# Shaping a nanobody against the NBR1 PB1 domain

The starting design is a 120-residue nanobody with no reliably predicted seat on its target, the PB1 domain of rat Next to BRCA1 gene 1 protein (NBR1). All structures and binding outcomes here are computed, not measured.

Target: QVTLNVTFKNETQSFLVSDPENTTWADVEAMVKVSFDLNTIQIKYLDEENEEISINSQGEYEEALKMANIKQGNQLQMQVHEG

Starting binder: QLQLVESGGGLVQAGGSLRLSCTASGRTYPMGWFRQGPGKEREFVARINWSGSLTYYADSVKGRFTISRDNAKNTLYLQMNSLKSEDTAVYYCAALSSEYYGGANAYDSWGKGTRVTVSS

Here is the predicted structure of the unmutated complex.
């Protein structure tokens, strides 16, 4: 189980991923767009040194999940940029 | 065109429980529940992705309400526990019929609503 703490501007929403193995990046991206009422977005996550790493694919999302599991207590800090 | 039909509304005592259902006529992607109380603007309650693995709740209902779906039946549910008078509203089911999203009107299909009244 992973918590996605997703921030757009100054608003953070915490999304619960109850089944990470069956949740695709496309699902996450769609939910973020709907939740913040955005059309075109870029999503990045923060590593343990607070550096932004882009997620542009299922594979990159899966790498982010592994990092969250191993290093961040099954939490992922994500930043959303419009455009 | 996607059709959404809500059911399960009614009169319930404060502290009680109620389960709402919403049956969709076809495939959906994110679905959600919204509500509109007397004299208030429509507000978000909860949403869920296609597989049911990704959920989000408004703070006012977190811990009391549970959203779920049964895709074999094309049905969305809202289990409402520990109901309060503030939960009195018409509850609407909404769905996105494609993966495409637009601005303020991302959901492109809405039901007619089901009325929930919580008495003290």
């Amino acid at each position: 189980q992973v918590t996605l703490n997703v921030t757009f501007k100054n608003e953070t929403q915490s999304f619960l991923v109850s089944d990470p193995e069956n949740t695709t990046w496309a699902d996450v991206e769609a939910m973020v767009k709907v939740s913040f009422d955005l059309n075109t977005i870029q999503i990045k996550y923060l590593d343990e040194e607070n550096e932004e790493i882009s997620i542009n694919s299922q594979g990159e999302y899966e790498e982010a999940l592994k990092m969250a599991n191993i290093k961040q207590g099954n939490q992922l800090q994500m930043q959303v940029h419009e455009g | 065109q996607l059709q959404l039909v809500e059911s399960g509304g009614g009169l319930v005592q404060a502290g009680g429980s109620l389960r709402l259902s919403c049956t969709a006529s076809g495939r959906t992607y994110p679905m959600g529940w919204f509500r509109q109380g007397p004299g208030k603007e429509r507000e978000f309650v909860a949403r869920i992705n296609w597989s049911g693995s990704l959920t989000y709740y408004a703070d006012s209902v977190k811990g009391r309400f549970t959203i779920s779906r049964d895709n074999a039946k094309n049905t969305l549910y809202l289990q409402m526990n520990s109901l309060k008078s503030e939960d009195t509203a018409v509850y609407y089911c909404a769905a996105l019929s494609s993966e495409y999203y637009g601005g303020a009107n991302a959901y492109d299909s809405w039901g007619k609503g089901t009325r929930v009244t919580v008495s003290s």

Residues are numbered sequentially along each chain, not by an antibody scheme. Every mutation is in the binder, and each round builds on, and is compared with, the best design so far.

## Round 1: L54→K

L54→K puts a charge in the second binding loop, CDR2, where the leucine has no assignable partner. With this mutation, the binder is predicted to underperform the starting design. It still has no settled pose, so contacts cannot explain the loss. L54 stays.

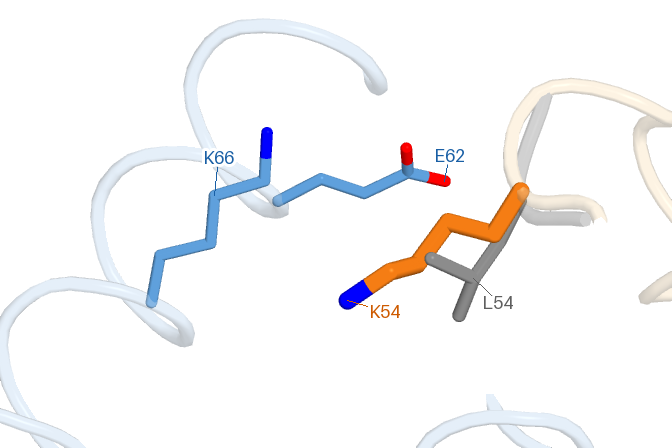
L54→K near target E62 and K66, with the old binder laid onto the new pose (old side chain gray, new orange, target blue). In every panel, a dashed line is a polar contact in that particular model; the discussion ignores those that don't recur across predictions.

## Round 2: P30→L

P30→L replaces a CDR1 proline, likewise without defined contacts. The variant is predicted to bind far more tightly. A pose emerges in which L30 rests against M31 and V34 on the target's helix, probably giving the binder a hydrophobic anchor. The mutation is kept.

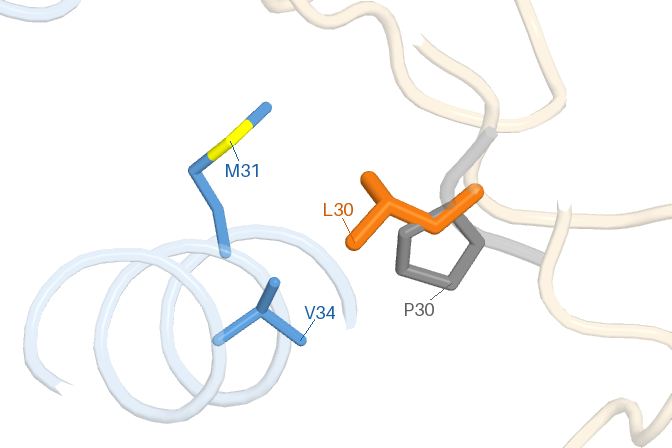
P30→L beside target M31 and V34.

## Round 3: Y56→V

Y56→V shrinks a CDR2 residue lying against Q13 and F15 on a target strand. Introducing it greatly increases predicted affinity. Valine keeps both partners and adds target M31, suggesting that a compact side chain fits between strand and helix. Binder L54 and Y57 gain contact with target F15 and L16, respectively, and the binder's G103 backbone hydrogen-bonds to target N39. V56 is carried forward.

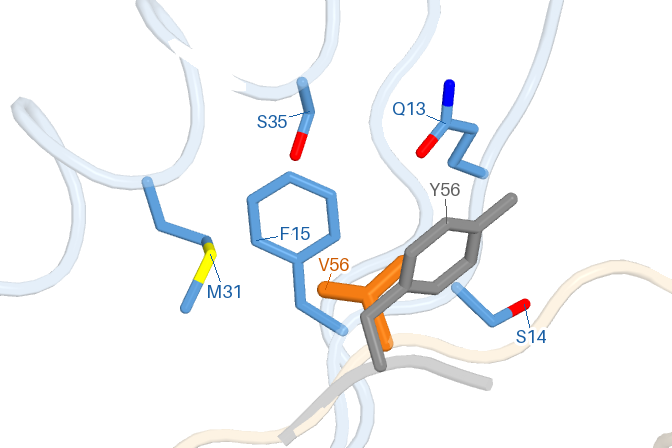
Y56→V among target Q13, F15 and M31.

## Round 4: L30→I, R47→L and S53→R

Binder L30 and R47 both lean on target M31 and V34, and R47 hydrogen-bonds to target S35. In CDR2, S53 bonds to target T23 and, through its backbone, S18. The triple mutation is a heavy loser in predicted binding and is dropped.

I30 and L47 stay against the helix and R53 meets target D19 and N22, but the bonds to S35 and T23 vanish. That may contribute, though no single mutation can be blamed.

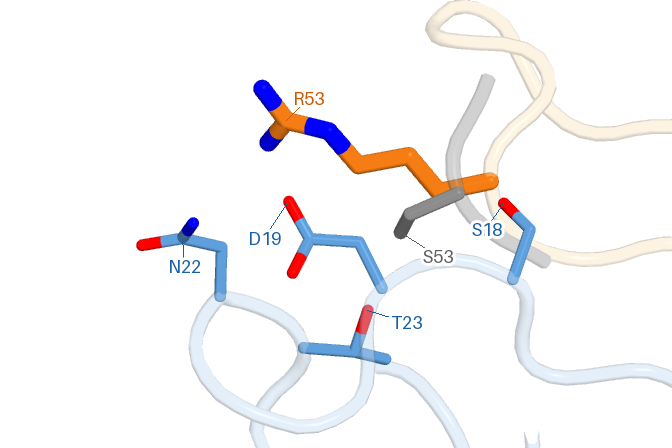
S53→R with target S18, D19, N22 and T23.

## Round 5: G103→S

G103→S adds a side chain in CDR3, where the glycine backbone bonds to target N39. In the model, this disfavors binding. Serine only grazes N39, and binder A106 and Y107 lose target V34, suggesting that the loop shifts unhelpfully in this design. The mutation is not kept.

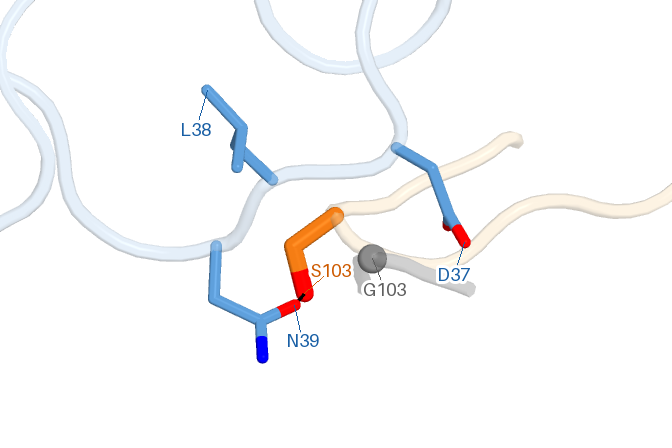
G103→S near target D37, L38 and N39.

## Round 6: W50→G and S53→G

Two CDR2 side chains are removed: W50 has no lasting target contact, while S53 bonds to target S18 and T23. The predicted outcome is a gain in binding, and both are kept.

G53 retains the backbone bonds to S18, but the T23 bond disappears, as does binder G103's bond to target N39. The contacts do not explain the gain; either glycine might relieve loop strain.

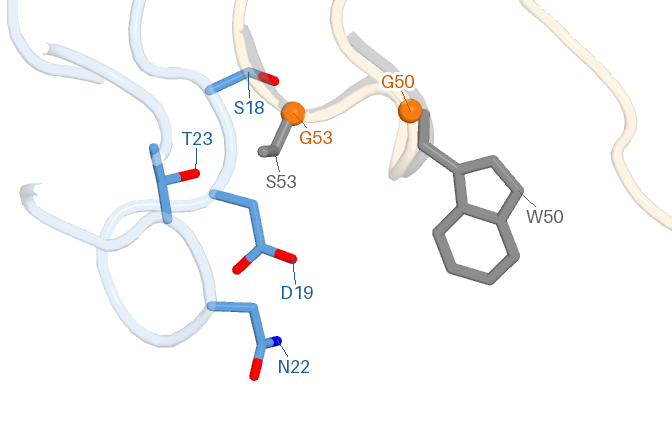
S53→G and W50→G with target S18, D19, N22 and T23.

## Round 7: N105→Y

N105→Y enlarges a CDR3 residue that just brushes target D37. With it included, the binder is expected to track the best design so far closely. Tyrosine lies against target K33 and V34, but this extra contact apparently adds little. N105 stays.

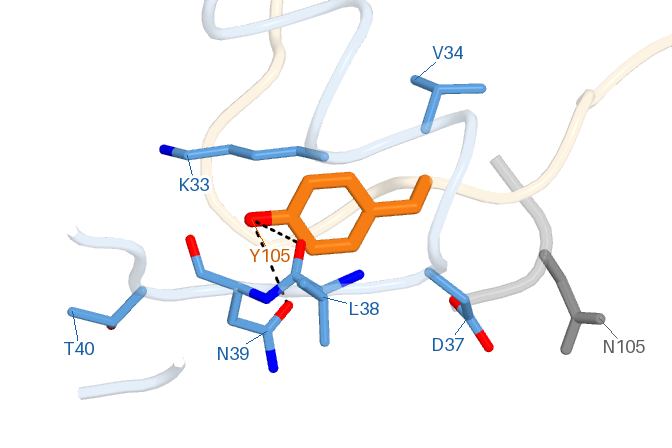
N105→Y near target K33, V34 and D37, with the old binder laid onto the new pose.

## Round 8: G53→S, V56→Y and A106→P

Two reversions accompany a proline in CDR3. Beforehand, binder G53 bonds to target S18, V56 touches target F15 and M31, and A106 touches target V34. Binding is predicted to be far looser, and all three are discarded.

S53 regains target T23 and P106 keeps V34, but Y56 misses M31 and binder Y107 loses V34. Round 3 makes the tyrosine a suspect, although it is not isolated here.

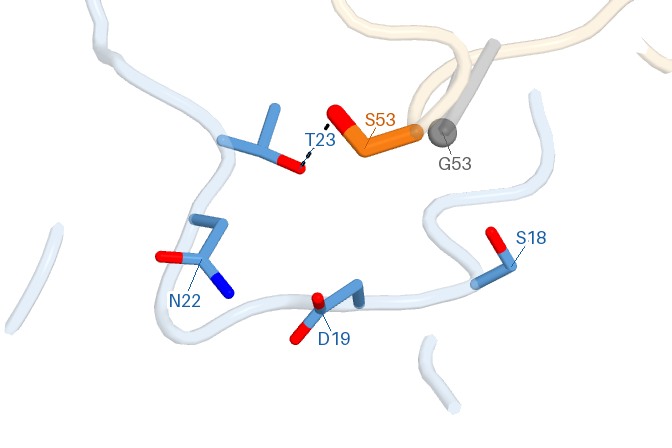
G53→S with target S18, D19, N22 and T23.

## Round 9: L96→S, S97→T and G103→S

In CDR3, L96 and S97 have no persistent target partners, and G103 skims target D37 and L38. Introducing the three mutations increases predicted affinity, and all are carried forward.

S96 and T97 still make no regular contact, and S103 touches the target only lightly. Binder Y101 gains target A30 while Y107 loses target V34, so the loop may settle differently along the helix.

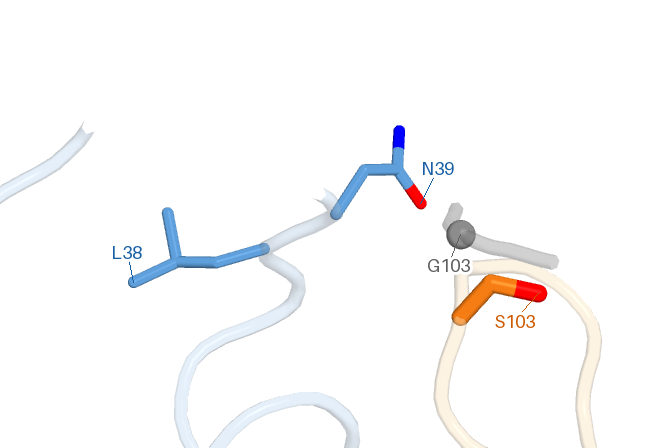
G103→S near target L38 and N39.

## Round 10: R47→W

R47→W replaces the arginine at the start of CDR2 that lies across target M31 and V34 and bonds to S35. It is a predicted loser by a wide margin. Tryptophan touches V34 and S35 without the hydrogen bond, and both it and binder V56 lose M31. A rigid ring probably cannot match arginine's slender stem and polar tip. R47 stays.

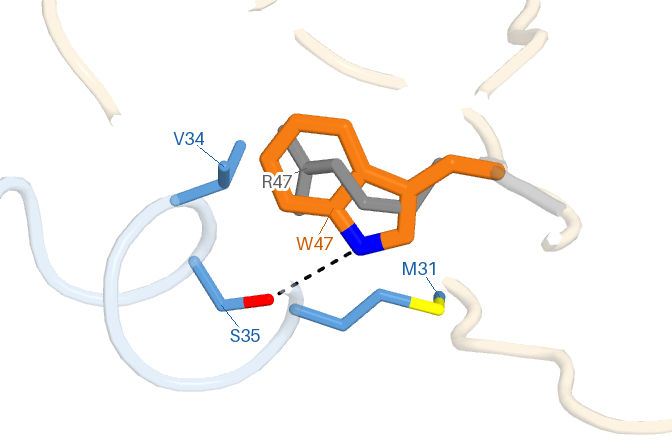
R47→W against target M31, V34 and S35.

## Round 11: G52→S

G52→S alters a CDR2 glycine that hardly reaches target S18. Within this loop, the mutation strongly disfavors modelled binding. No dependable pose remains, perhaps because the turn needs a backbone shape or close clearance that only glycine allows. G52 stays.

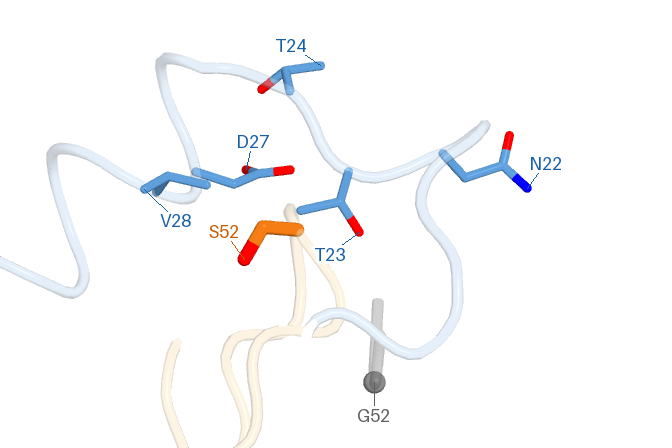
G52→S near target T23 and D27, with the variant laid onto the earlier design's pose.

## Round 12: L30→D

L30→D puts an acid where leucine covers target M31 and V34. The outcome is a large loss of predicted binding. Aspartate makes only glancing contact with M31, and its short, charged side chain is presumably ill suited to this nonpolar patch. L30 stays.

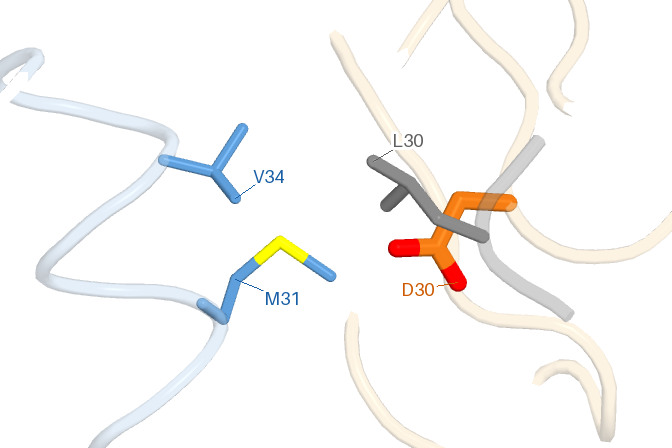
L30→D beside target M31 and V34.

## Round 13: S103→G

S103→G removes a serine that brushes target K33, V34, L38 and N39. With glycine restored, predicted binding stays close to that of the best design so far. Its contacts remain faint, and binder A106 regains target V34. The gain in round 9 therefore probably came from L96→S, S97→T or both. S103 is retained.

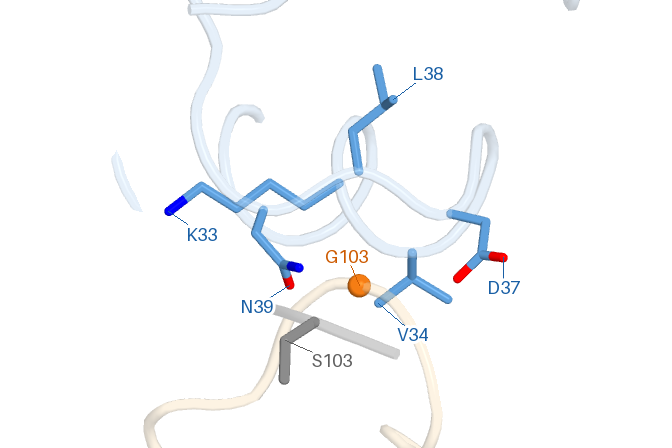
S103→G near target K33, V34, D37, L38 and N39.

## Round 14: L54→F

L54→F enlarges a leucine nestled among target T23, D27, V28 and M31. The variant is predicted to bind far more loosely. Phenylalanine keeps these partners and adds target F15, L16 and V17, so lost contact is not the explanation. The ring may overfill the space between strand and helix. L54 stays.

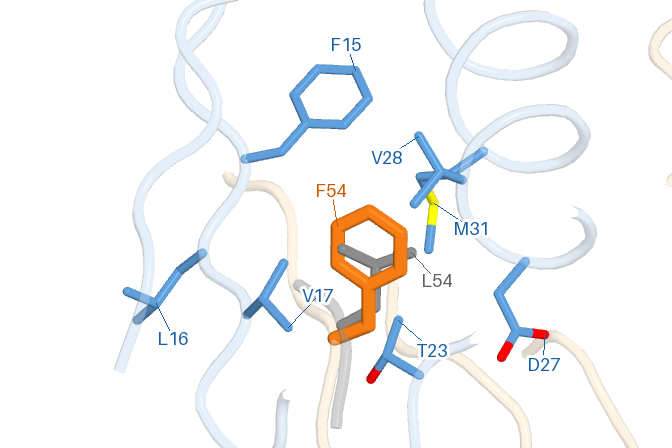
L54→F among target F15, V17, T23, D27, V28 and M31.

## Round 15: G52→I

G52→I puts a branched side chain on the glycine that skims target S18. Introducing it sharply decreases predicted affinity. I52 touches target D27 and bonds through its backbone to T23, but binder L54 loses target V28. Since serine also fares badly, a side chain here probably distorts the turn. G52 stays.

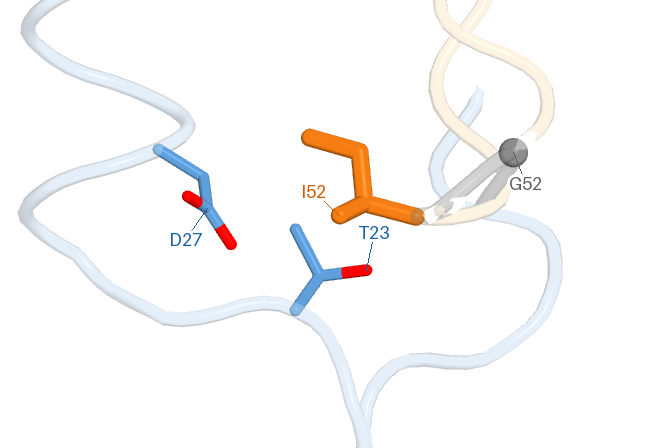
G52→I beside target T23 and D27.

## Round 16: N49→Q and G53→T

In CDR2, N49 lightly touches target D27 and M31, while G53 makes backbone bonds to target S18. The pair counts as a major loser for computed binding and is dropped.

Q49 and T53 add hydrogen bonds to target D27 and T23, respectively, yet binder L30 loses target V34 and Y101 loses target A30. The new polar contacts may come at the expense of more valuable packing on the helix.

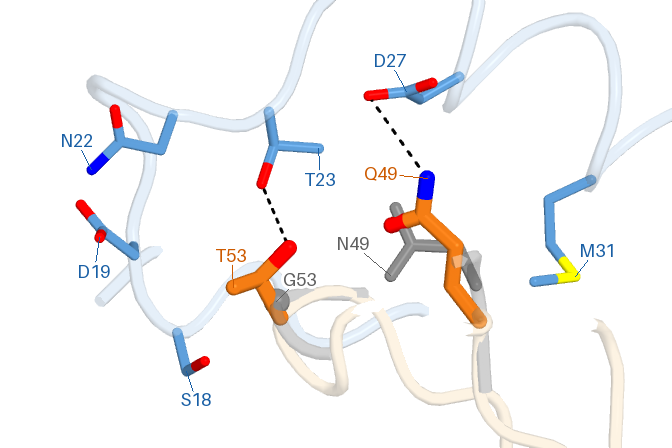
G53→T and N49→Q with target S18, T23, D27 and M31.

## Round 17: G53→L and Y101→A

These mutations enlarge G53, bonded to target S18, and trim Y101, which covers target A30 and V34. Together they disfavor predicted binding, and neither is kept.

L53 preserves the backbone bonds and reaches target D19 and N22, but A101 has no stable contact and binder L54 loses target T23. Either the missing ring or a crowded CDR2 could be responsible.

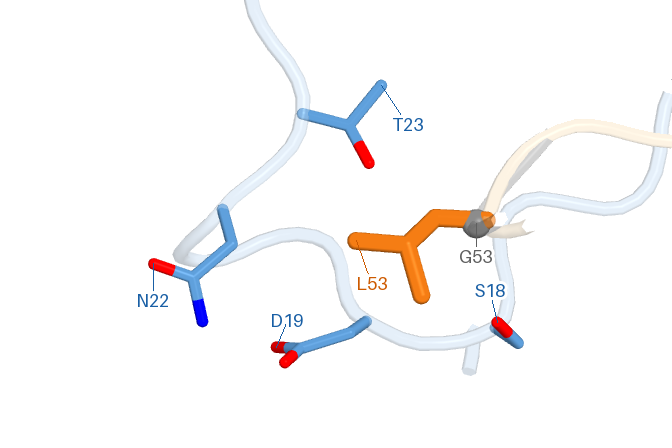
G53→L with target S18, D19, N22 and T23.

## Round 18: V56→F

V56→F places a ring where valine bridges target F15 and M31. The predicted outcome is a steep loss of binding. Phenylalanine spreads over target Q13, S14, F15 and S35 but misses M31, and binder Y57 loses target L16. Its bulk probably disturbs the fit along the strand. V56 stays.

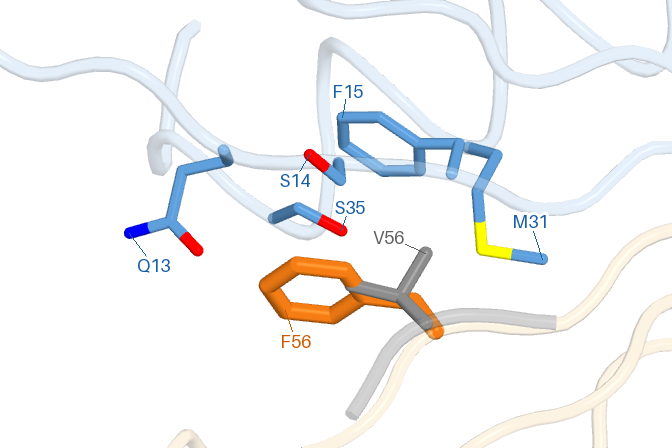
V56→F among target Q13, S14, F15, M31 and S35.

## Round 19: V56→Y

V56→Y restores the original residue in place of the valine touching target F15 and M31. With tyrosine included, the binder is predicted to fall far below the best design so far. Despite a hydrogen bond to target Q13, the M31 contact goes, and binder Y57 again loses target L16. Both rings fare poorly, implicating size more than polarity. V56 stays.

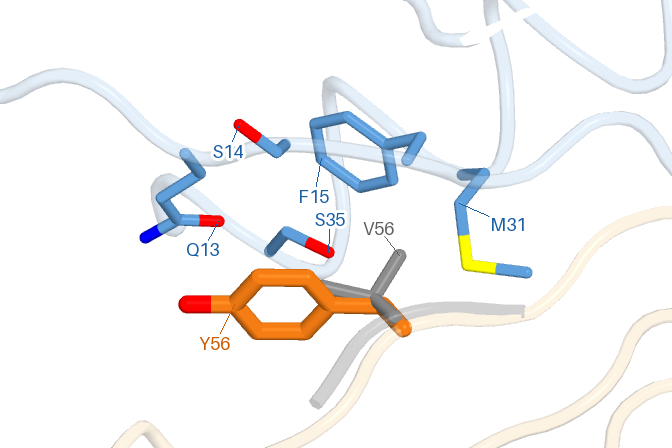
V56→Y among target Q13, S14, F15, M31 and S35.

## The resulting design

The best design overall comes from round 9 and carries P30→L, W50→G, S53→G, Y56→V, L96→S, S97→T and G103→S. It has a confidently modelled interface and is predicted to bind far better than the start.

Final binder: QLQLVESGGGLVQAGGSLRLSCTASGRTYLMGWFRQGPGKEREFVARINGSGGLTVYADSVKGRFTISRDNAKNTLYLQMNSLKSEDTAVYYCAASTSEYYGSANAYDSWGKGTRVTVSS

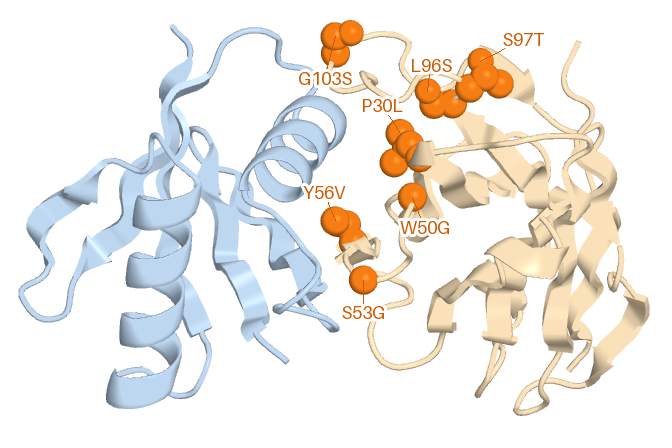
The final complex, with the target pale blue, the binder pale orange and side chains that differ from the start as orange spheres.

## What this target wants

The predictions favor nonpolar cover for the target's helix. Binder L30 and R47 share target M31 and V34, with R47 also bonding to S35, while binder Y101 covers target A30 and V34. Between helix and strand, they favor moderate aliphatic side chains: leucine at binder position 54 and valine at 56.

Backbone hydrogen bonds join binder G53 to target S18 and binder T55 to target L16, against which binder Y57 also rests. This loop fares best with glycine at 52, and glycines at 50 and 53 are favored as a pair. In CDR3, S96 and T97 appear jointly helpful, while serine at 103 is harmful or neutral depending on the surrounding design.

The predictions argue against an acid at 30, a side chain at 52, and aromatic rings at 47, 54 or 56. Added contacts alone are a poor guide, since several variants touch more of the target yet are predicted to bind far worse.